The binder covers a patch of strands and adjoining loops on the LytTR-type domain of MW2284, an uncharacterized HTH-type transcriptional regulator from Staphylococcus aureus. The patch mixes aromatic, polar and charged side chains, and the binder is a 124-residue nanobody. All structures and binding outcomes here are computed, not measured.

Target sequence: LVGYIDKEIHIINVSDVITFQVINKNVTAITSNQKFKLKLRLYELEKQLPQHFIRISKSEIVNKYYIEKLLLEPNGLIRMYLKDAHYTYSSRRYLKSIKERLSI

Starting nanobody: QVQLVETGGGLVQPGGSLRLSCTASGFTFDEYAMNWVRQAPGKGLEWLSLIFKDGAYTSYADSVKGRFTISRDNAKNTLYLQMNSLQPDDTAVYFCARDRGITGGPFPDYFDHWGQGTQVTVSS

Backbone model:
């Protein structure tokens, strides 16, 4: 997977990615140490990723192997704690898919 | 207006301890995760620790794990950092910082408000 830091071109090991987020209209791969901009749209990336990457919102795909803890909120959304102090929430639109993919 | 004010910094000998406080105002403190970040002289920002809004989840950078403890008192709108076994390379300006809300992590651009910082100097 090819990612960018300013002008630098980097080869990213997909297994090191904790999450992919849309940040300022850019799809960004987030690892423990770095953020890399991608030249793909999130839906294109979703089609290429291994099965353990789960779309959780309009703007985010998480690596399920880096989910440390899940909490079901009273409003029905899922709070997700990820590796290295990352956290996020699923959107309501994706709850069914997430529950199926995580067997919850 | 959002304000974060750090106190408790100072000069301490190697092996010593300090407790930093960060007093928050101008927002609903218990709705936000809070972080500690430091900047050593001539260096970039280093994220240290996160505590979630209810205090039930904490995380630490490897460099401080086991020595530093983050905590919060939501009734007092105050964030704390207990620092033990301090070493000279812990010398830095220490900042408290608030997450943007829904997502967060150890990158400074996740944080929308910062305190002015408090100096910690570890020297014999």
């Amino acid at each position: 997977l090819v990612g960018y830091i300013d002008k630098e071109i980097h080869i990213i090991n997909v297994s090191d990615v904790i999450t992919f987020q849309v940040i300022n209209k850019n799809v960004t791969a987030i690892t423990s140490n770095q953020k890399f901009k991608l030249k793909l749209r999130l839906y294109e990336l979703e089609k290429q990723l291994p099965q353990h990457f789960i779309r959780i919102s309009k703007s985010e795909i998480v690596n399920k192997y880096y989910i440390e803890k899940l909490l079901l909120e009273p409003n029905g959304l899922i709070r997700m704690y990820l590796k290295d102090a990352h956290y996020t929430y699923s959107s309501r639109r994706y709850l069914k898919s997430i529950k199926e993919r995580l067997s919850i | 207006q959002v304000q974060l004010v750090e106190t408790g910094g100072g000069l301490v000998q190697p092996g010593g301890s300090l407790r930093l406080s960060c007093t928050a105002s101008g927002f609903t403190f218990d709705e936000y995760a809070m972080n500690w970040v430091r900047q050593a002289p001539g260096k970039g920002l280093e994220w240290l620790s996160l505590i979630f809004k209810d205090g039930a989840y904490t995380s630490y950078a490897d460099s401080v794990k086991g020595r530093f403890t983050i905590s919060r008192d939501n009734a007092k709108n105050t964030l704390y950092l207990q620092m033990n076994s301090l070493q000279p390379d812990d010398t830095a300006v220490y900042f408290c910082a608030r997450d943007r809300g829904i997502t967060g992590g150890p990158f400074p651009d996740y944080f929308d408000h910062w305190g002015q910082g408090t100096q910690v100097t570890v020297s014999s």

Numbering runs sequentially along each chain, without an antibody scheme. Each round makes replacements in the parent, the best design so far, and is judged against it.

Round 1 tries T103->S, removing a methyl group in the binder's CDR3 loop. The starting design cannot be placed reliably on the target, so the contacts of T103 are unknown. Scoring T103->S suggests essentially unchanged binding. The variant's placement is also uncertain, leaving no contacts to interpret, and the parent stays.

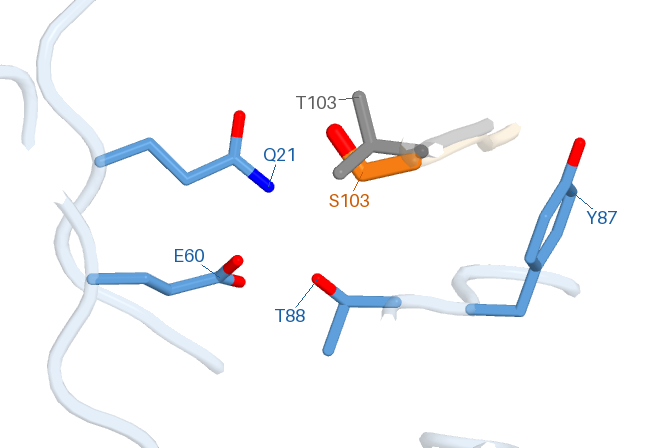
T103->S, with the old side chain gray, the new one orange, and target Q21, E60, Y87 and T88 blue. Here and below, any dashes link polar atoms that lie close in one sampled model; the text counts only contacts that most of the models share.

Round 2 puts an aromatic ring next door with I102->F; the isoleucine's contacts are likewise unknown. All told, the variant is predicted to bind about as well as the parent, and it is set aside. F102 lies against target Y89, and their backbones share a hydrogen bond, but these contacts bring no evident advantage.

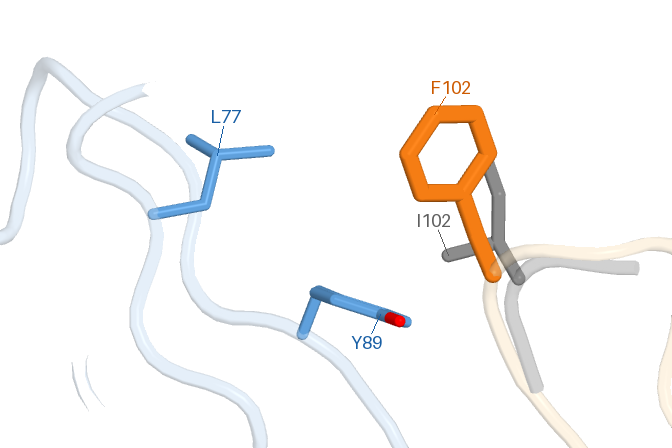
I102->F beside target L77 and Y89.

Round 3 combines the two as I102->F/T103->S, again with no dependable old contacts. The pair makes no appreciable difference to predicted binding and is not kept. F102 meets target Y89 as before and adds a backbone hydrogen bond to target T88, which S103 also touches. Plausible contacts alone do not establish an improvement.

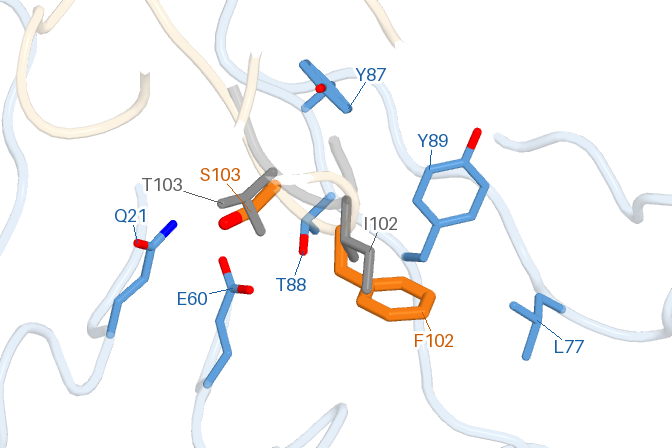
I102->F/T103->S with target Q21, E60, L77, Y87, T88 and Y89.

Round 4 tests P106->E at a CDR3 proline whose partners are unresolved. In our computational screen, it is predicted to weaken binding, so proline stays. The variant has no reliable placement to explain this, though proline's rigid ring may help shape the loop.

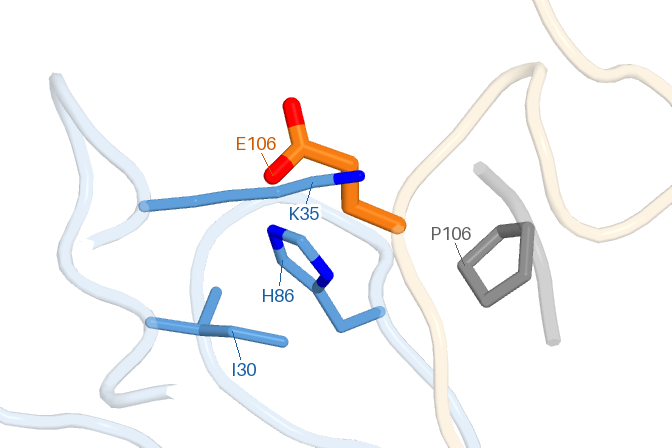
P106->E near target I30, K35 and H86, with the old binder laid onto the new pose.

Round 5 moves to CDR2, where binder Y57 also has no assignable contacts. Y57->M: a slightly better binder by prediction, and the new parent. The model now supports an interface, with M57 against target Y81. A flexible methionine may settle beside that ring more easily than a bulky tyrosine.

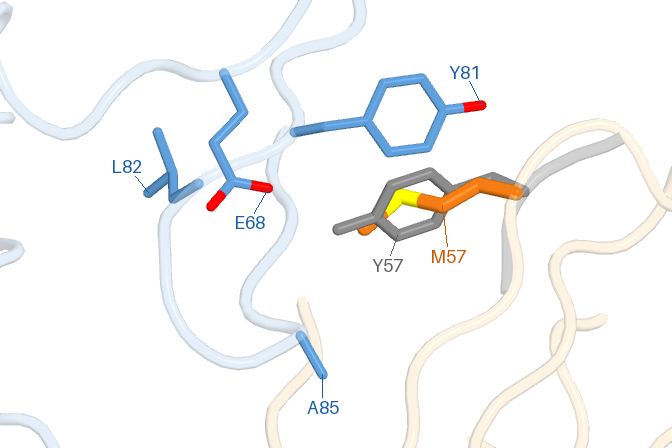
Y57->M with target E68, Y81, L82 and A85.

Round 6 makes I102->R/F107->H in CDR3. In the parent, I102 only grazes target Y87, T88 and Y89, while F107 rests against target I30, N33, Q34, K35 and H86. Scoring the pair suggests poorer binding, and it is dropped. The variant cannot be positioned with confidence. Either the added charge or the smaller, more polar ring could be responsible.

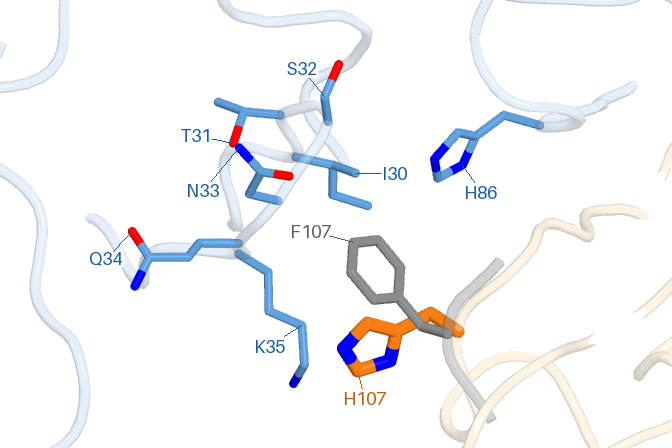
F107->H with target I30, N33, Q34, K35 and H86.

Round 7 pairs CDR1 and CDR3 replacements in A33->H/T103->S. Binder A33 touches target Y87, while T103 touches target T88 and hydrogen bonds to target Q21 and the Y87 backbone. All told, this variant is predicted to bind far more strongly, and it becomes the parent.

H33 keeps the contact with target Y87 and adds a hydrogen bond to Y89. S103, still against target T88, now hydrogen bonds to it and to E60. Elsewhere, the binder's G101 backbone bonds to target Y87, and binder Y110 bonds to target Q21 and leans on K35. Histidine plausibly helps by reaching a polar partner that alanine cannot. However, serine was neutral only in an earlier parent and histidine is untested alone, so the credit belongs to the pair.

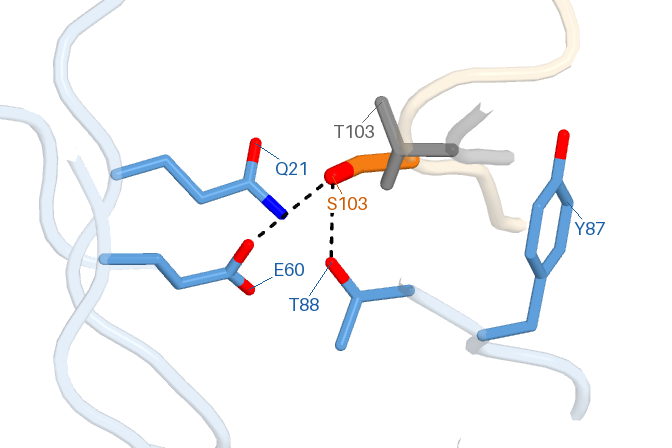
T103->S among target Q21, E60, Y87 and T88.

Round 8 tries F52->D in CDR2, where the phenylalanine lies against target R79, Y81 and Y87. The replacement is expected to make the nanobody bind worse, so F52 remains. D52 forms a salt bridge with target R79 and both touches and hydrogen bonds to Y81, but loses Y87. Other contacts shift, with gains at target K69 and losses at A85, Y87 and Q34. The new polar bonds probably fail to repay the lost aromatic packing and the cost of stripping water from a carboxylate.

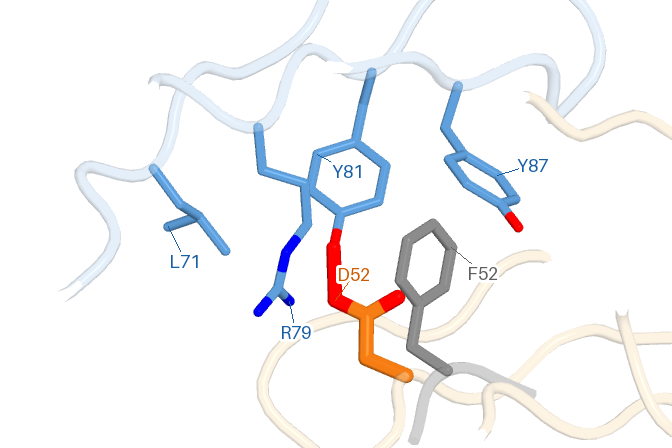
F52->D with target L71, R79, Y81 and Y87.

Round 9 tests S103->H/F107->Q. The serine bonds to target E60 and T88, and the phenylalanine covers target N33, Q34, K35 and H86. Our screen predicts much weaker binding, and the parent stands. H103 touches target Q21 and T88 and bonds to E60 and, through backbone, Y87, but Q107 finds no lasting partner. Binder P106 and Y110 also lose contacts, although M57 gains some. Losing the phenyl ring may loosen this stretch of CDR3, but the larger residue at 103 could contribute too.

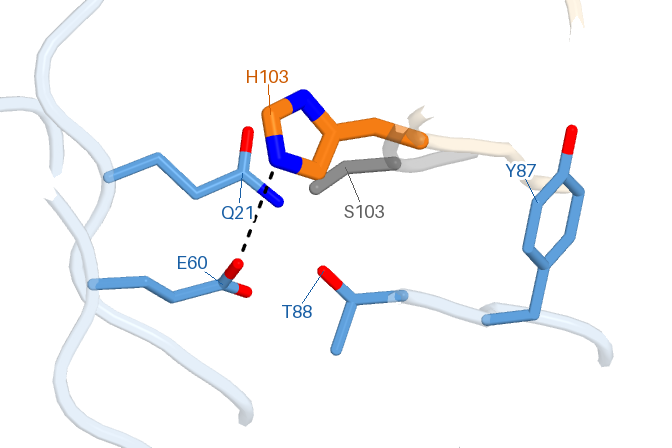
S103->H with target Q21, E60, Y87 and T88.

Round 10 changes three binder residues: H33, which engages target Y87 and Y89; L50, which brushes target A85 and Y87; and D109, which forms a salt bridge with target K35. H33->L/L50->M/D109->Y: a far worse binder in the prediction, and not retained. No trustworthy pose emerges. Giving up both the histidine's hydrogen bond and the charge pair is a likely cause, though their shares cannot be separated.

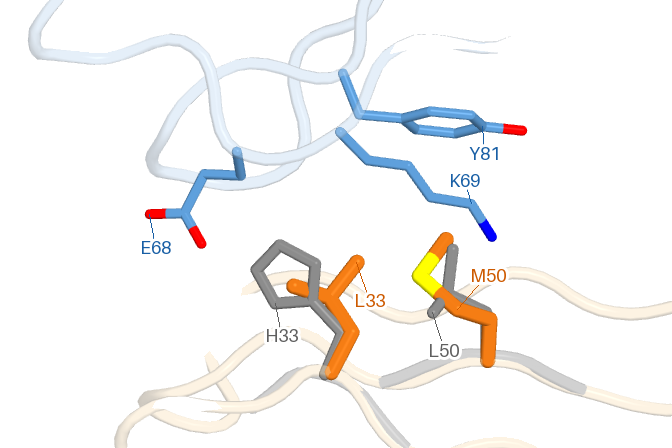
H33->L/L50->M near target E68, K69 and Y81, with the old binder laid onto the new pose.

Round 11 makes M57->P/D99->A/I102->F. M57 rests on target Y81, D99 in CDR3 touches and hydrogen bonds to target Y87, and I102 skims target Y87 through Y89. Scoring the combination suggests slightly better binding, and all three replacements carry forward.

P57 keeps the contact with target Y81 and F102 settles against target Y89, while A99 hardly reaches target Y87. Binder S59, G101 and Y110 give up some contact. Firmer packing at 102 or a stiffer CDR2 may outweigh these losses, but I102->F was neutral earlier, and none of the replacements is isolated in this parent.

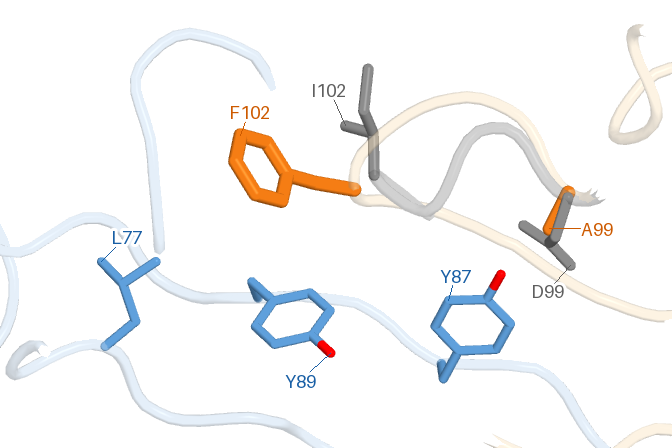
D99->A/I102->F with target L77, Y87 and Y89.

Round 12 tries A56->S/P57->Y in CDR2. A56 makes glancing contact with target R79 and Y81, and P57 sits on that same Y81. All told, the variant is predicted to bind far more weakly and is discarded. S56 gains a hydrogen bond to target R79 and Y57 still meets target Y81, while CDR3 contacts rearrange. The contacts do not readily explain so large a drop, though tyrosine at 57 also trailed methionine in round 5.

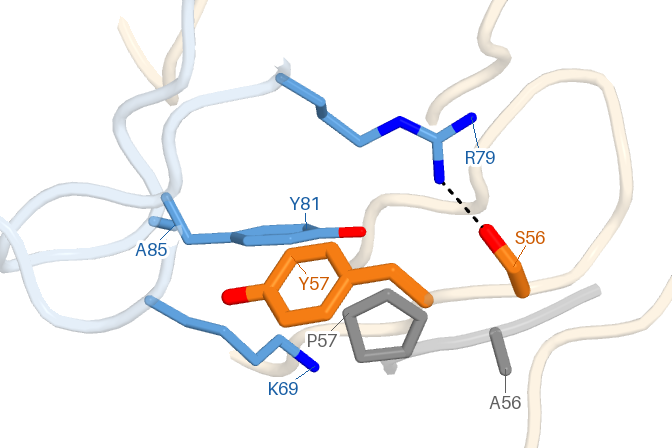
A56->S/P57->Y with target K69, R79, Y81 and A85.

Round 13 tests D54->Y/F102->W/S103->L. D54 in CDR2 forms a salt bridge with target R79, F102 lies on target Y89, and S103 bonds to target E60 and T88. Together the replacements make modelled binding much worse, and the parent is unchanged. The variant has no dependable placement. Tyrosine cannot supply the negative charge, leucine has no hydroxyl, and tryptophan may crowd its site; any of these could matter.

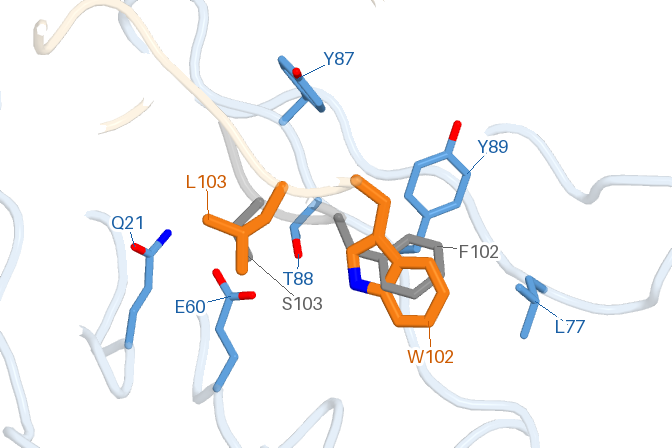
F102->W/S103->L with target Q21, E60, L77, Y87, T88 and Y89.

Round 14 makes H33->F/G104->W/Y110->Q. H33 touches target Y87 and bonds to Y89, G104 pairs backbone to backbone with target Y87, and Y110 bonds to target Q21. In our screen, this set is predicted to weaken binding greatly, so it is rejected. With no credible pose, the reasons are conjecture: phenylalanine lacks histidine's hydrogen bonding nitrogens, tryptophan may not fit where glycine approaches the target strand, and glutamine has less reach than tyrosine.

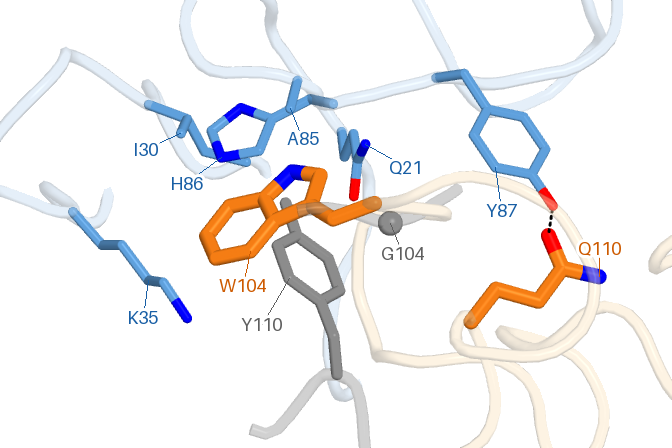
G104->W/Y110->Q with target Q21, I30, K35, A85, H86 and Y87.

Round 15 changes only binder Y110, the CDR3 partner of target Q21. Y110->L: a far worse binder by computation, so tyrosine stays. L110 merely grazes target I23, and the bond to Q21 is gone. Binder S103 also trades its hydrogen bond to target T88 for simple contact, and new packing by binder S59 and F107 does not appear to compensate. The site seems to need tyrosine's length and polar tip.

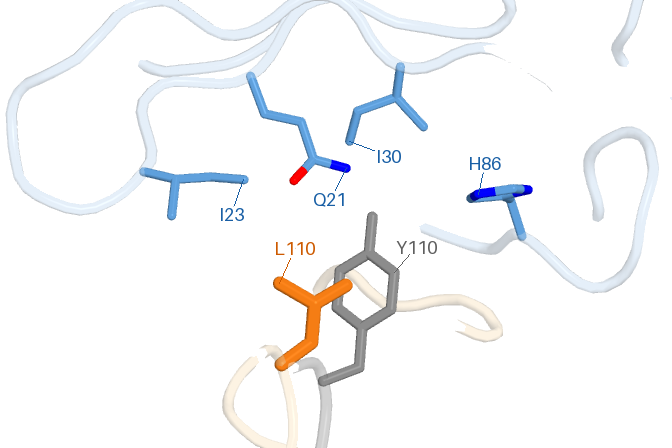
Y110->L with target Q21, I23, I30 and H86.

Round 16 tries D54->Q/S103->Y/D109->R. The aspartates pair with target R79 and K35 respectively, and the serine bonds to target E60 and T88. Scoring this set suggests much poorer binding, and it is not adopted. The model cannot settle on a pose. Likely liabilities are the neutralized charge at 54, a large ring in the serine's place, and an arginine facing the target's lysine.

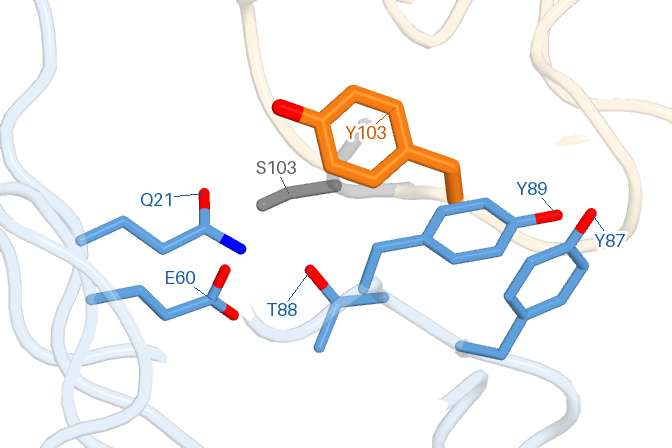
S103->Y with target Q21, E60, Y87, T88 and Y89.

The best design overall comes from round 11 and differs from the start by A33->H/Y57->P/D99->A/I102->F/T103->S. It is predicted to bind far better than the starting nanobody, with moderate confidence in the modelled interface.

Final nanobody: QVQLVETGGGLVQPGGSLRLSCTASGFTFDEYHMNWVRQAPGKGLEWLSLIFKDGAPTSYADSVKGRFTISRDNAKNTLYLQMNSLQPDDTAVYFCARARGFSGGPFPDYFDHWGQGTQVTVSS

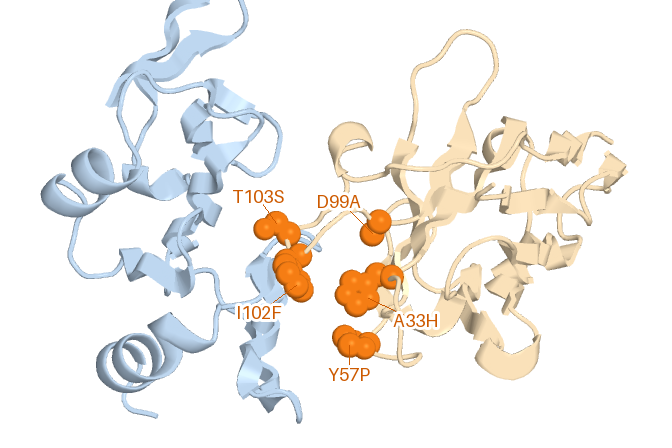
The final complex, with the target pale blue, the binder pale orange, and side chains that differ from the start as orange spheres.

The predictions favor a binder that gathers around the target strand from H86 to Y89. Binder H33 packs against target Y87 and bonds to Y89, while the small hydroxyl side chain of binder S103 reaches target E60 and T88; introduced together, they give the largest predicted gain. Binder G104 pairs with the strand's backbone, and P106 rests on target A85 and H86. Aromatic side chains surround this core: binder F52 against target R79, Y81 and Y87, F107 against target N33 to K35 and H86, and Y110 bonded to target Q21. Binder D54 and D109 offer negative charges to target R79 and K35. Binder positions 57 and 102 allow some choice, with methionine or proline at the first and isoleucine or phenylalanine at the second.

Single replacements argue most directly against an acid at binder position 52 or 106 and against leucine at 110. Combined replacements suggest, less specifically, avoiding bulk at 103 and 104, a nonpolar substitute for H33, a polar substitute for F107, serine at 56 with tyrosine at 57, and loss of either salt bridge. Overall, the predictions favor preserving aromatic packing and fitting polar groups around it, since an added hydrogen bond does not by itself promise better binding.